# Mutating a nanobody against ribosomal protein uS19

The target is uS19, a protein of the small ribosomal subunit of Nanoarchaeum equitans.

Target sequence: MIFSTMAKEFRYKGYTLQELEQMSLEELAKIMPARQRRTLLRRLKFGWSDQQKKLFKKILLAKEGKYKKPIKTHARNTIILPFMVGVTVHVYNGKEYVPVQIKPEMIGHYLGEFSFTTKRPKHSAPGIGATRSSAHVSKK

Starting nanobody: QLQLVESGGGLVQAGGSMRLSCAASRNFRFYVFGWHRQAPGKQRELVAKIANTRIDYADSVKGRFTISRDNTKNTVYLQMNSLKVEDTAVYYCAATFYNIFPTYWGQGTQVTVSS

This is the structural model for those sequences.
């Protein structure tokens, strides 16, 4: 083995990302929590929603370098599958599209779990309008 | 668009061998590839399928046919040995993904096994 897996060591229920990518949907469902398992088995039997199919197509095209636009979706209740890892998806949160970079640790979670509201909490202390002095901040 | 192109078909005598090829127009690492066939007057049937490491065969071809995949060429092969007249059919390459999309099909290649 020329290349070590230690640089990208990730395991889900003992499986590496490469092993997960080789699983059928049925095999994936068997290692997921009960709710996710039931959902995936329903998708295997009855199919996916049109929103989910459109999302999956864009993700596949993006992985091939054939989709250059931001991927936007309302399909918050989509279980994250292994093939989606490494793609950024802009997920609607009821107000705006929030960019979600899909990481291996997110497999099995619902896509909407990562589409947060970024609204700042209201400050409760008087006079806290803190001014931060920052002389050497490098920003992209 | 995904395109699948079959080649390698033709006429062969019973007991002979033939190899079919299916070239894909793009990398399909996550797809399951399969060979199907349709004999005259019969319905299309699965012959063999291959995912990354999982291979399945129809009972009628086990031990005689071998499916393989060359990821560097985006090509799937079907090696057919000990051919029988009942193997005569149009052979189609297919690609599927998680039951998400309709199956992509090639145009087919004729295999004729003469006695």
């Amino acid at each position: 083995m020329i290349f070590s897996t230690m640089a990208k060591e990730f395991r889900y229920k003992g499986y590496t990302l490469q092993e997960l990518e080789q699983m059928s949907l049925e095999e994936l469902a068997k290692i997921m929590p009960a709710r996710q398992r039931r959902t995936l088995l329903r998708r295997l039997k009855f199919g996916w929603s049109d929103q989910q199919k459109k999302l999956f197509k864009k993700i596949l095209l993006a992985k091939e370098g054939k989709y250059k636009k931001p991927i936007k979706t309302h399909a918050r209740n989509t279980i994250i599958l292994p093939f989606m890892v490494g793609v950024t998806v802009h997920v609607y949160n009821g107000k705006e599209y929030v960019p979600v970079q899909i990481k291996p640790e997110m497999i099995g979670h619902y896509l909407g779990e990562f589409s947060f509201t970024t609204k700042r909490p209201k400050h409760s202390a008087p006079g806290i309008g803190a001014t931060r002095s920052s002389a050497h901040v490098s920003k992209k | 668009q995904l395109q699948l192109v079959e080649s390698g078909g033709g006429l062969v005598q019973a007991g002979g061998s033939m190899r079919l090829s299916c070239a894909a127009s793009r990398n399909f690492r996550f797809y399951v590839f399969g060979w199907h066939r349709q004999a005259p007057g019969k319905q299309r049937e699965l012959v063999a399928k291959i995912a990354n490491t999982r291979i399945d065969y129809a009972d009628s071809v086990k031990g005689r046919f071998t499916i393989s995949r060359d990821n560097t060429k985006n090509t799937v092969y079907l090696q057919m040995n000990s051919l029988k007249v009942e193997d005569t059919a149009v052979y189609y390459c297919a690609a599927t993904f998680y039951n998400i999309f309709p199956t992509y099909w090639g145009q087919g290649t004729q295999v004729t096994v003469s006695s």

The largely helical target site combines hydrophobic residues (L25, W48, L60, L81, F83) with acidic (E21, E27, E64) and basic ones (K57, K63). Numbering is sequential along each chain, without an antibody scheme. All structures and binding effects here are computed, not measured.

Each candidate is compared with the parent sequence, the best design so far. Its mutations are dropped unless stated otherwise.

## N to Y at position 99

Problem: Will the target be bound less tightly after this CDR3 mutation?

Solution: Yes, binding is predicted to weaken. N99 hydrogen-bonds to the backbone of target L44. Losing that bond may matter, but the tyrosine cannot be placed reliably.

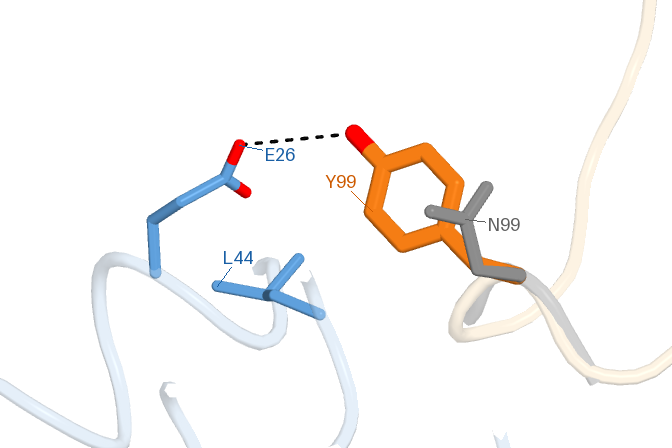
N (gray) to Y (orange) at position 99, with target E26 and L44 in blue. Here and below, any dashes link polar atoms that lie close in one sampled model; the text follows the consensus of the predictions, so the two can differ.

## Y to Q at position 98

Problem: Would this CDR3 mutation improve the binder?

Solution: Probably not; predicted binding looks unchanged. Y98 rests against target L25, L81 and F83 and makes a backbone hydrogen bond with W48. Glutamine instead bonds to the backbone of target M23 and L25, apparently an even trade.

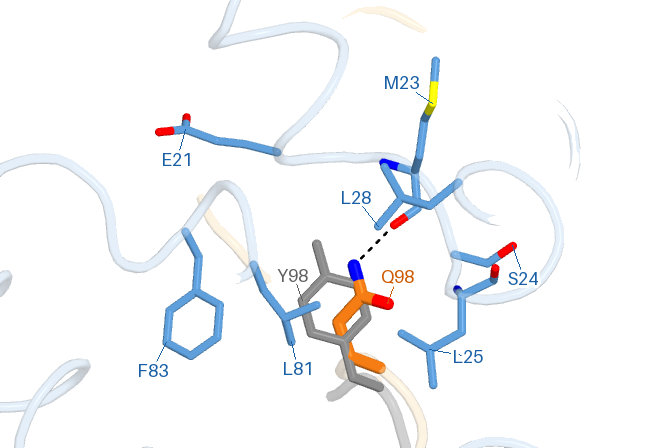
Y to Q at position 98, with target M23, L25, L81 and F83.

## A to R at position 51, F to L at 97, Y to Q at 98, N to Y at 99

Problem: Imagine these CDR2 and CDR3 mutations together. How would affinity compare?

Solution: Predicted affinity is lower. Binder A51 has no stable contact, but F97 and Y98 cover the hydrophobic patch around target F83, and N99 bonds to target L44. The new pose is uncertain, and no single mutation can be blamed.

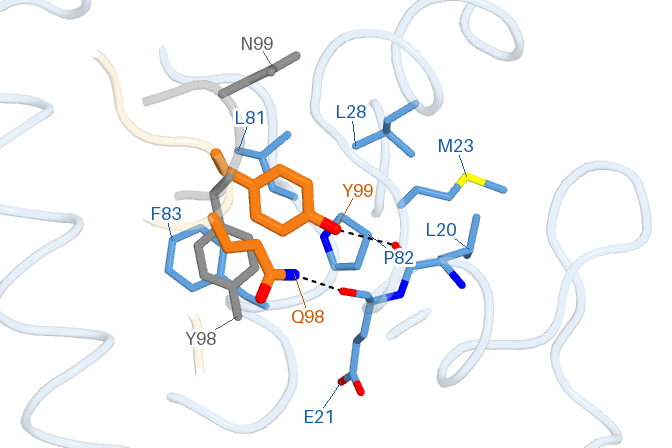
N to Y at 99 and Y to Q at 98, with the old binder overlaid on the new pose, beside target M23, L81 and F83.

## F to Y at position 30, R to M at 54, F to L at 97, Y to F at 98

Problem: Is this candidate, altered in every CDR, better, worse or the same?

Solution: It is predicted to be worse. Methionine cannot keep R54's salt bridge to target E27, and the other mutations alter rings that touch target F83. Without a dependable pose, the cause remains open.

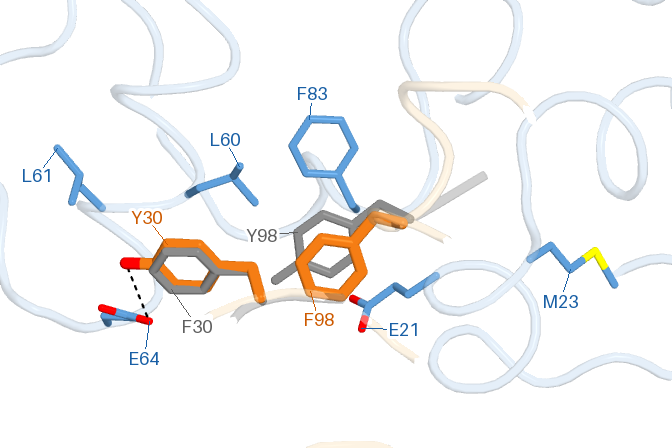
Y to F at 98 and F to Y at 30, with the old binder overlaid on the new pose, beside target E21, L60 and F83.

## R to D at position 29, N to S at 52, F to L at 97, N to Y at 99

Problem: Will these mutations loosen binding?

Solution: Yes, predicted binding is far weaker. In the parent sequence, these positions engage target E21, Q22, the L60/F83 patch and L44, respectively. Disturbing them together may remove too much support, though the new contacts are unresolved.

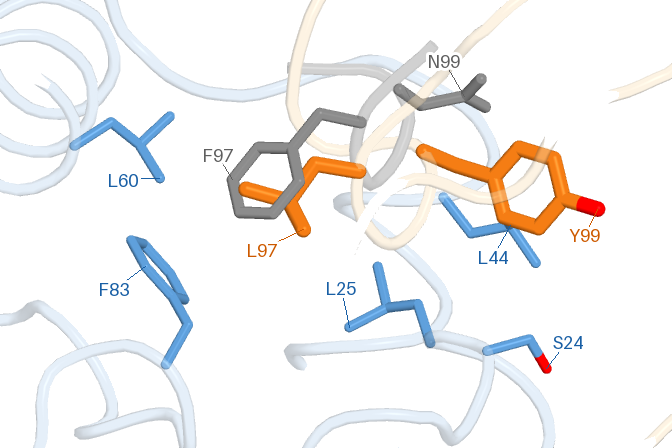
N to Y at 99 and F to L at 97, with target L44, L60 and F83.

## R to D at position 29

Problem: Would this CDR1 charge reversal help on its own?

Solution: Probably not; the prediction leans toward worse. R29 sits near the like-charged target K63 but forms a salt bridge with target E21. Aspartate holds no lasting contact, suggesting that the bridge outweighs the repulsion.

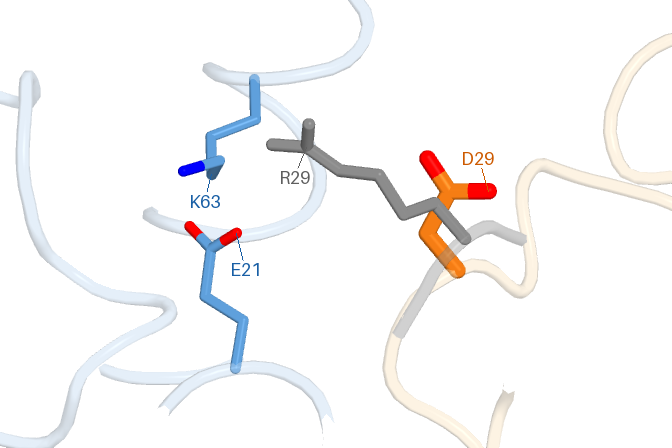
R to D at position 29, with target E21 and K63.

## N to A at position 27

Problem: With only this CDR1 mutation, how would affinity compare?

Solution: Predicted affinity is comparable. N27 only grazes target E64, so there seems little to lose. Alanine settles against that glutamate, while binder R26 loses its salt bridge to it.

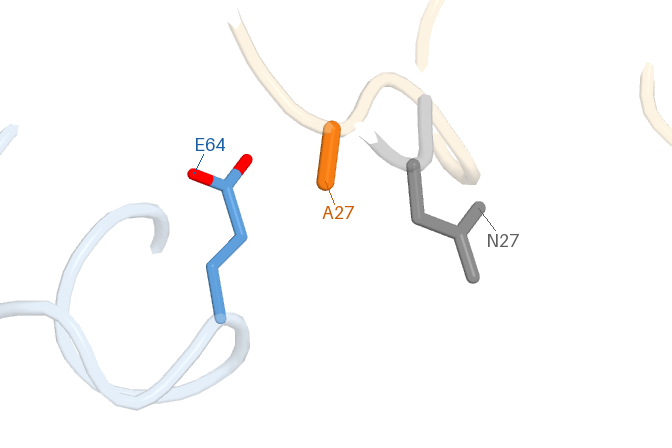
N to A at position 27, with target E64.

## A to R at position 51, Y to Q at 98, N to Y at 99, P to E at 102

Problem: Is this combination better, worse or the same?

Solution: It is predicted to be better, and becomes the parent sequence. The pose shifts, and Y99 takes over Y98's contacts with target L25, W48, L81 and F83, while Q98 bonds to the backbone of target M23. Previously unengaged positions gain salt bridges: R51 to target E27, and E102 to target K57.

Since Y99 alone fares worse, its value seems to depend on its surroundings. The earlier combination containing R51, Q98 and Y99 differs at both 97 and 102, so no single mutation earns the credit.

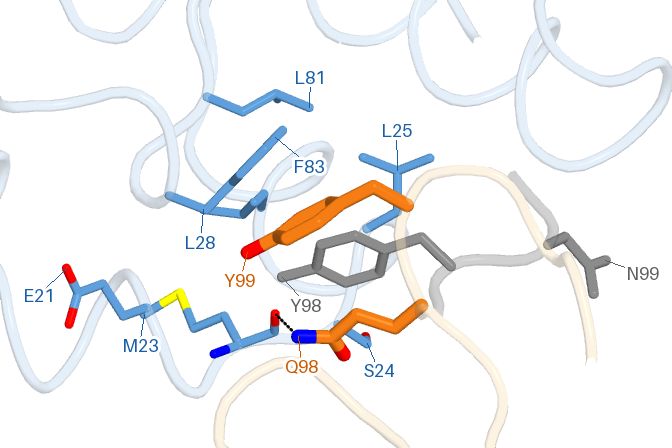
N to Y at 99 and Y to Q at 98, with the old binder overlaid on the new pose, beside target M23, L25, L81 and F83.

## F to E at position 30

Problem: Will the target be held less tightly after this CDR1 mutation?

Solution: Yes, according to the prediction. F30 lies against target E21, L60, K63 and F83. Glutamate retains L60 and forms a salt bridge with K63, which apparently cannot repay the lost ring packing.

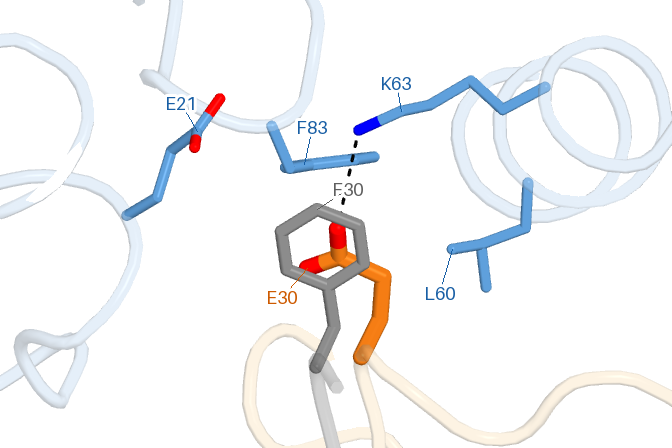
F to E at position 30, with target E21, L60, K63 and F83.

## F to L at position 30

Problem: Would leucine here make the binder better?

Solution: Probably not; predicted binding is slightly worse. Of the ring's partners, leucine keeps only target F83. Hydrophobic character seems to suit this spot better than negative charge, but the smaller side chain covers less surface.

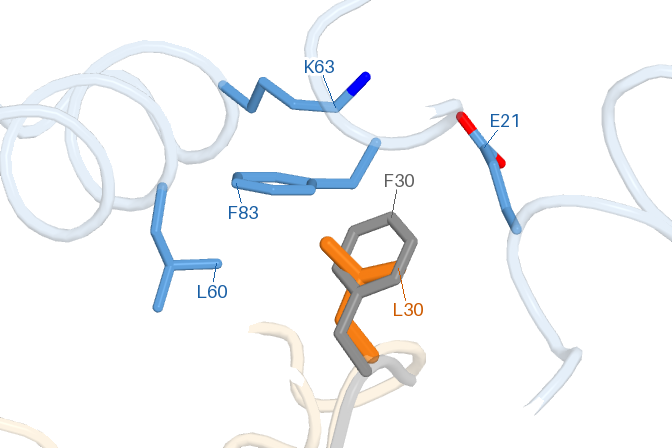
F to L at position 30, with target E21, L60, K63 and F83.

## R to L at position 51

Problem: Imagine only this CDR2 residue changes. What happens to affinity?

Solution: Computed affinity is roughly unchanged. Leucine still touches target S24 but gives up the salt bridge to E27 and the bond to Q22's backbone. Binder T53 and N52 gain hydrogen bonds to those residues, perhaps compensating.

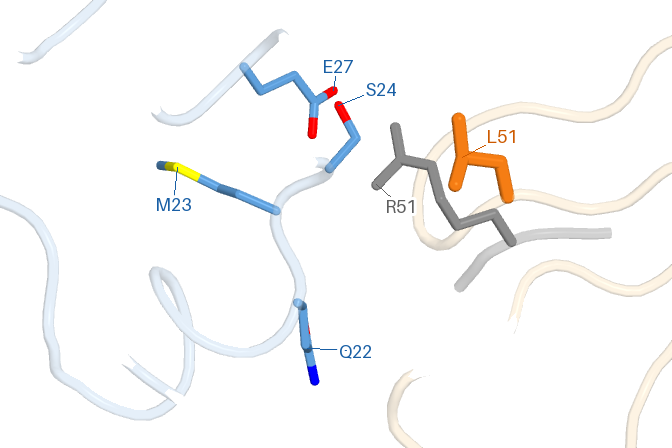
R to L at position 51, with target Q22, S24 and E27.

## E to I at position 102

Problem: Is this CDR3 candidate better, worse or the same?

Solution: It is predicted to be about the same. Isoleucine replaces the salt bridge to target K57 with packing against that lysine, suggesting that the charge is dispensable.

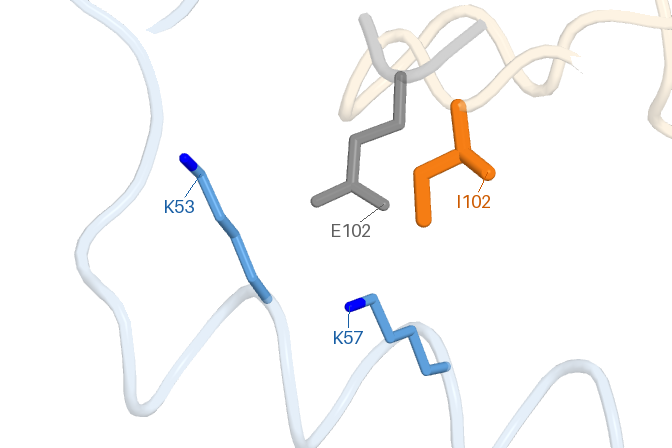
E to I at position 102, with target K53 and K57.

## F to K at position 97

Problem: Will this CDR3 mutation weaken binding?

Solution: No, modelled binding is about equally tight. F97 contacts target F56, L60 and F83, whereas lysine finds no stable partner. Binder F28 gains contact with target L60 and E64, which may offset the loss.

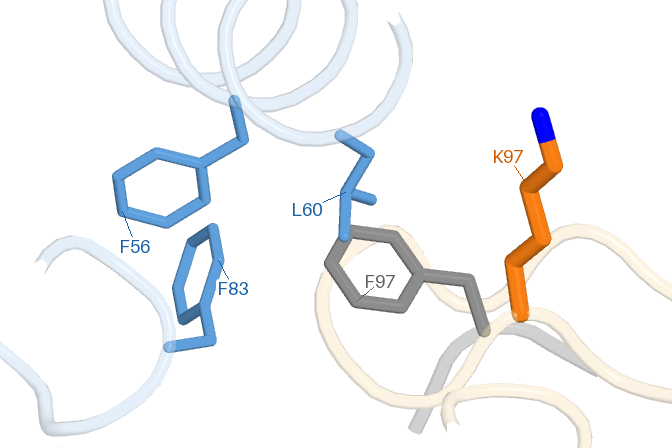
F to K at position 97, with target F56, L60 and F83.

## Q to N at position 98

Problem: Would a shorter amide in CDR3 improve the binder?

Solution: Probably not; predicted binding is worse. Q98 hydrogen-bonds to the backbone of target M23, while asparagine merely brushes target S24. One carbon shorter, it probably cannot reach that backbone in this pose.

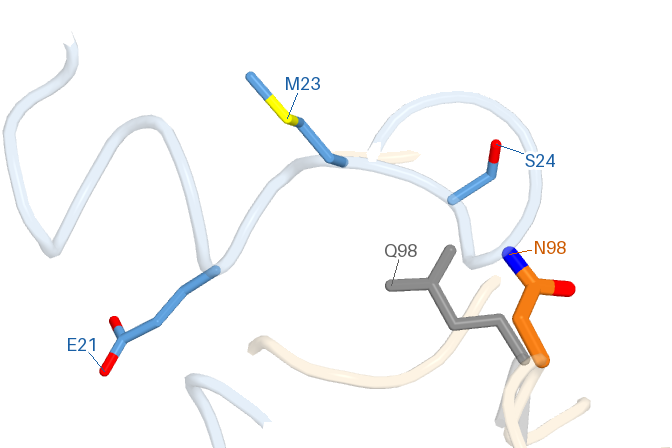
Q to N at position 98, with target E21, M23 and S24.

## T to Y at position 96

Problem: How would affinity compare with just this CDR3 mutation?

Solution: Predicted affinity is slightly higher, and Y96 joins the parent sequence. Neither side chain consistently touches the target, so the effect may come through loop shape. Binder Q98 gains a bond to the backbone of target L25, and binder F101 reaches target R43, although binder R51 loses its salt bridge.

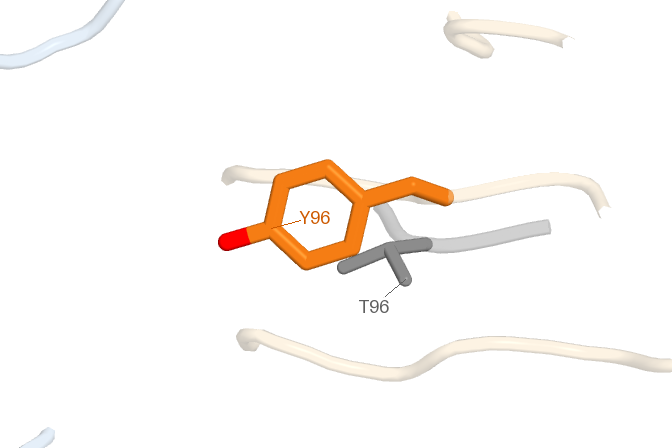
T to Y at position 96, with no target residue near enough to draw.

## F to M at position 33

Problem: Is this CDR1 candidate better, worse or the same?

Solution: It is predicted to be slightly better, and M33 is kept. Neither residue makes lasting contact with the target, so the contacts do not explain the gain.

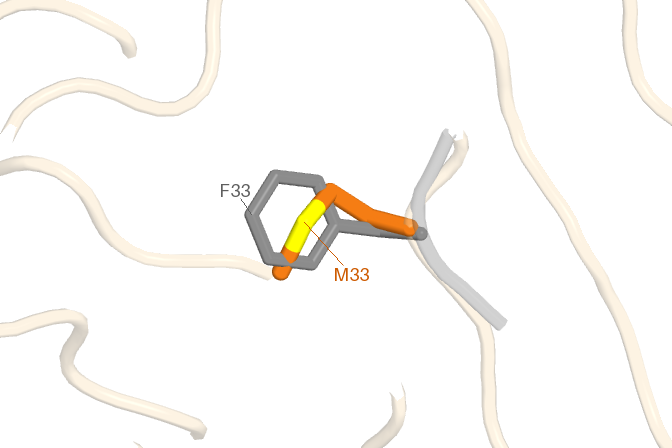
F to M at position 33, with no target residue near enough to draw.

## What the target wants from a binder

The best design overall: QLQLVESGGGLVQAGGSMRLSCAASRNFRFYVMGWHRQAPGKQRELVAKIRNTRIDYADSVKGRFTISRDNTKNTVYLQMNSLKVEDTAVYYCAAYFQYIFETYWGQGTQVTVSS

It carries M33, R51, Y96, Q98, Y99 and E102. It is predicted to bind far better than the start, with moderate confidence in the modelled interface.

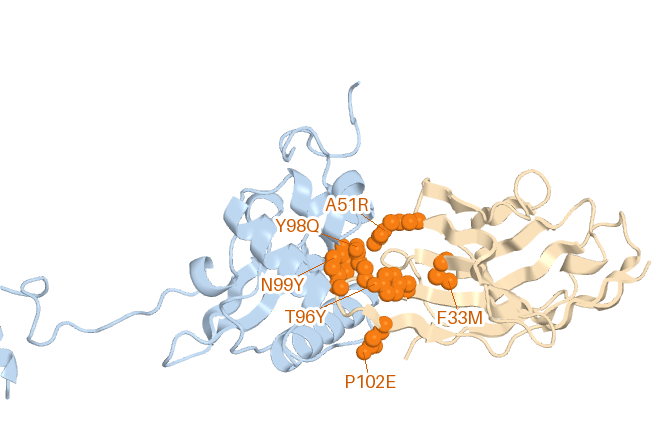
The final complex, with the target pale blue, the binder pale orange and side chains that differ from the start as orange spheres.

The predictions favor aromatic cover around target L25, L60, L81 and F83, supplied by binder F30 and, alongside its companion mutations, Y99. In that pose, position 98 suits a glutamine long enough to reach the target backbone. Binder I100 and F101 extend the hydrophobic contact, though neither is varied here.

A positive residue at binder position 29, facing target E21, is probably worth keeping. Binder R26 and R54 also form salt bridges, but their value is not isolated. Positions 27, 51, 97 and 102 each tolerate a quite different side chain, while Y96 and M33 seem to help slightly and indirectly.

The predictions argue against an acidic or smaller residue at 30, a shorter amide at 98, tyrosine at 99 on its own, and probably a negative charge at 29.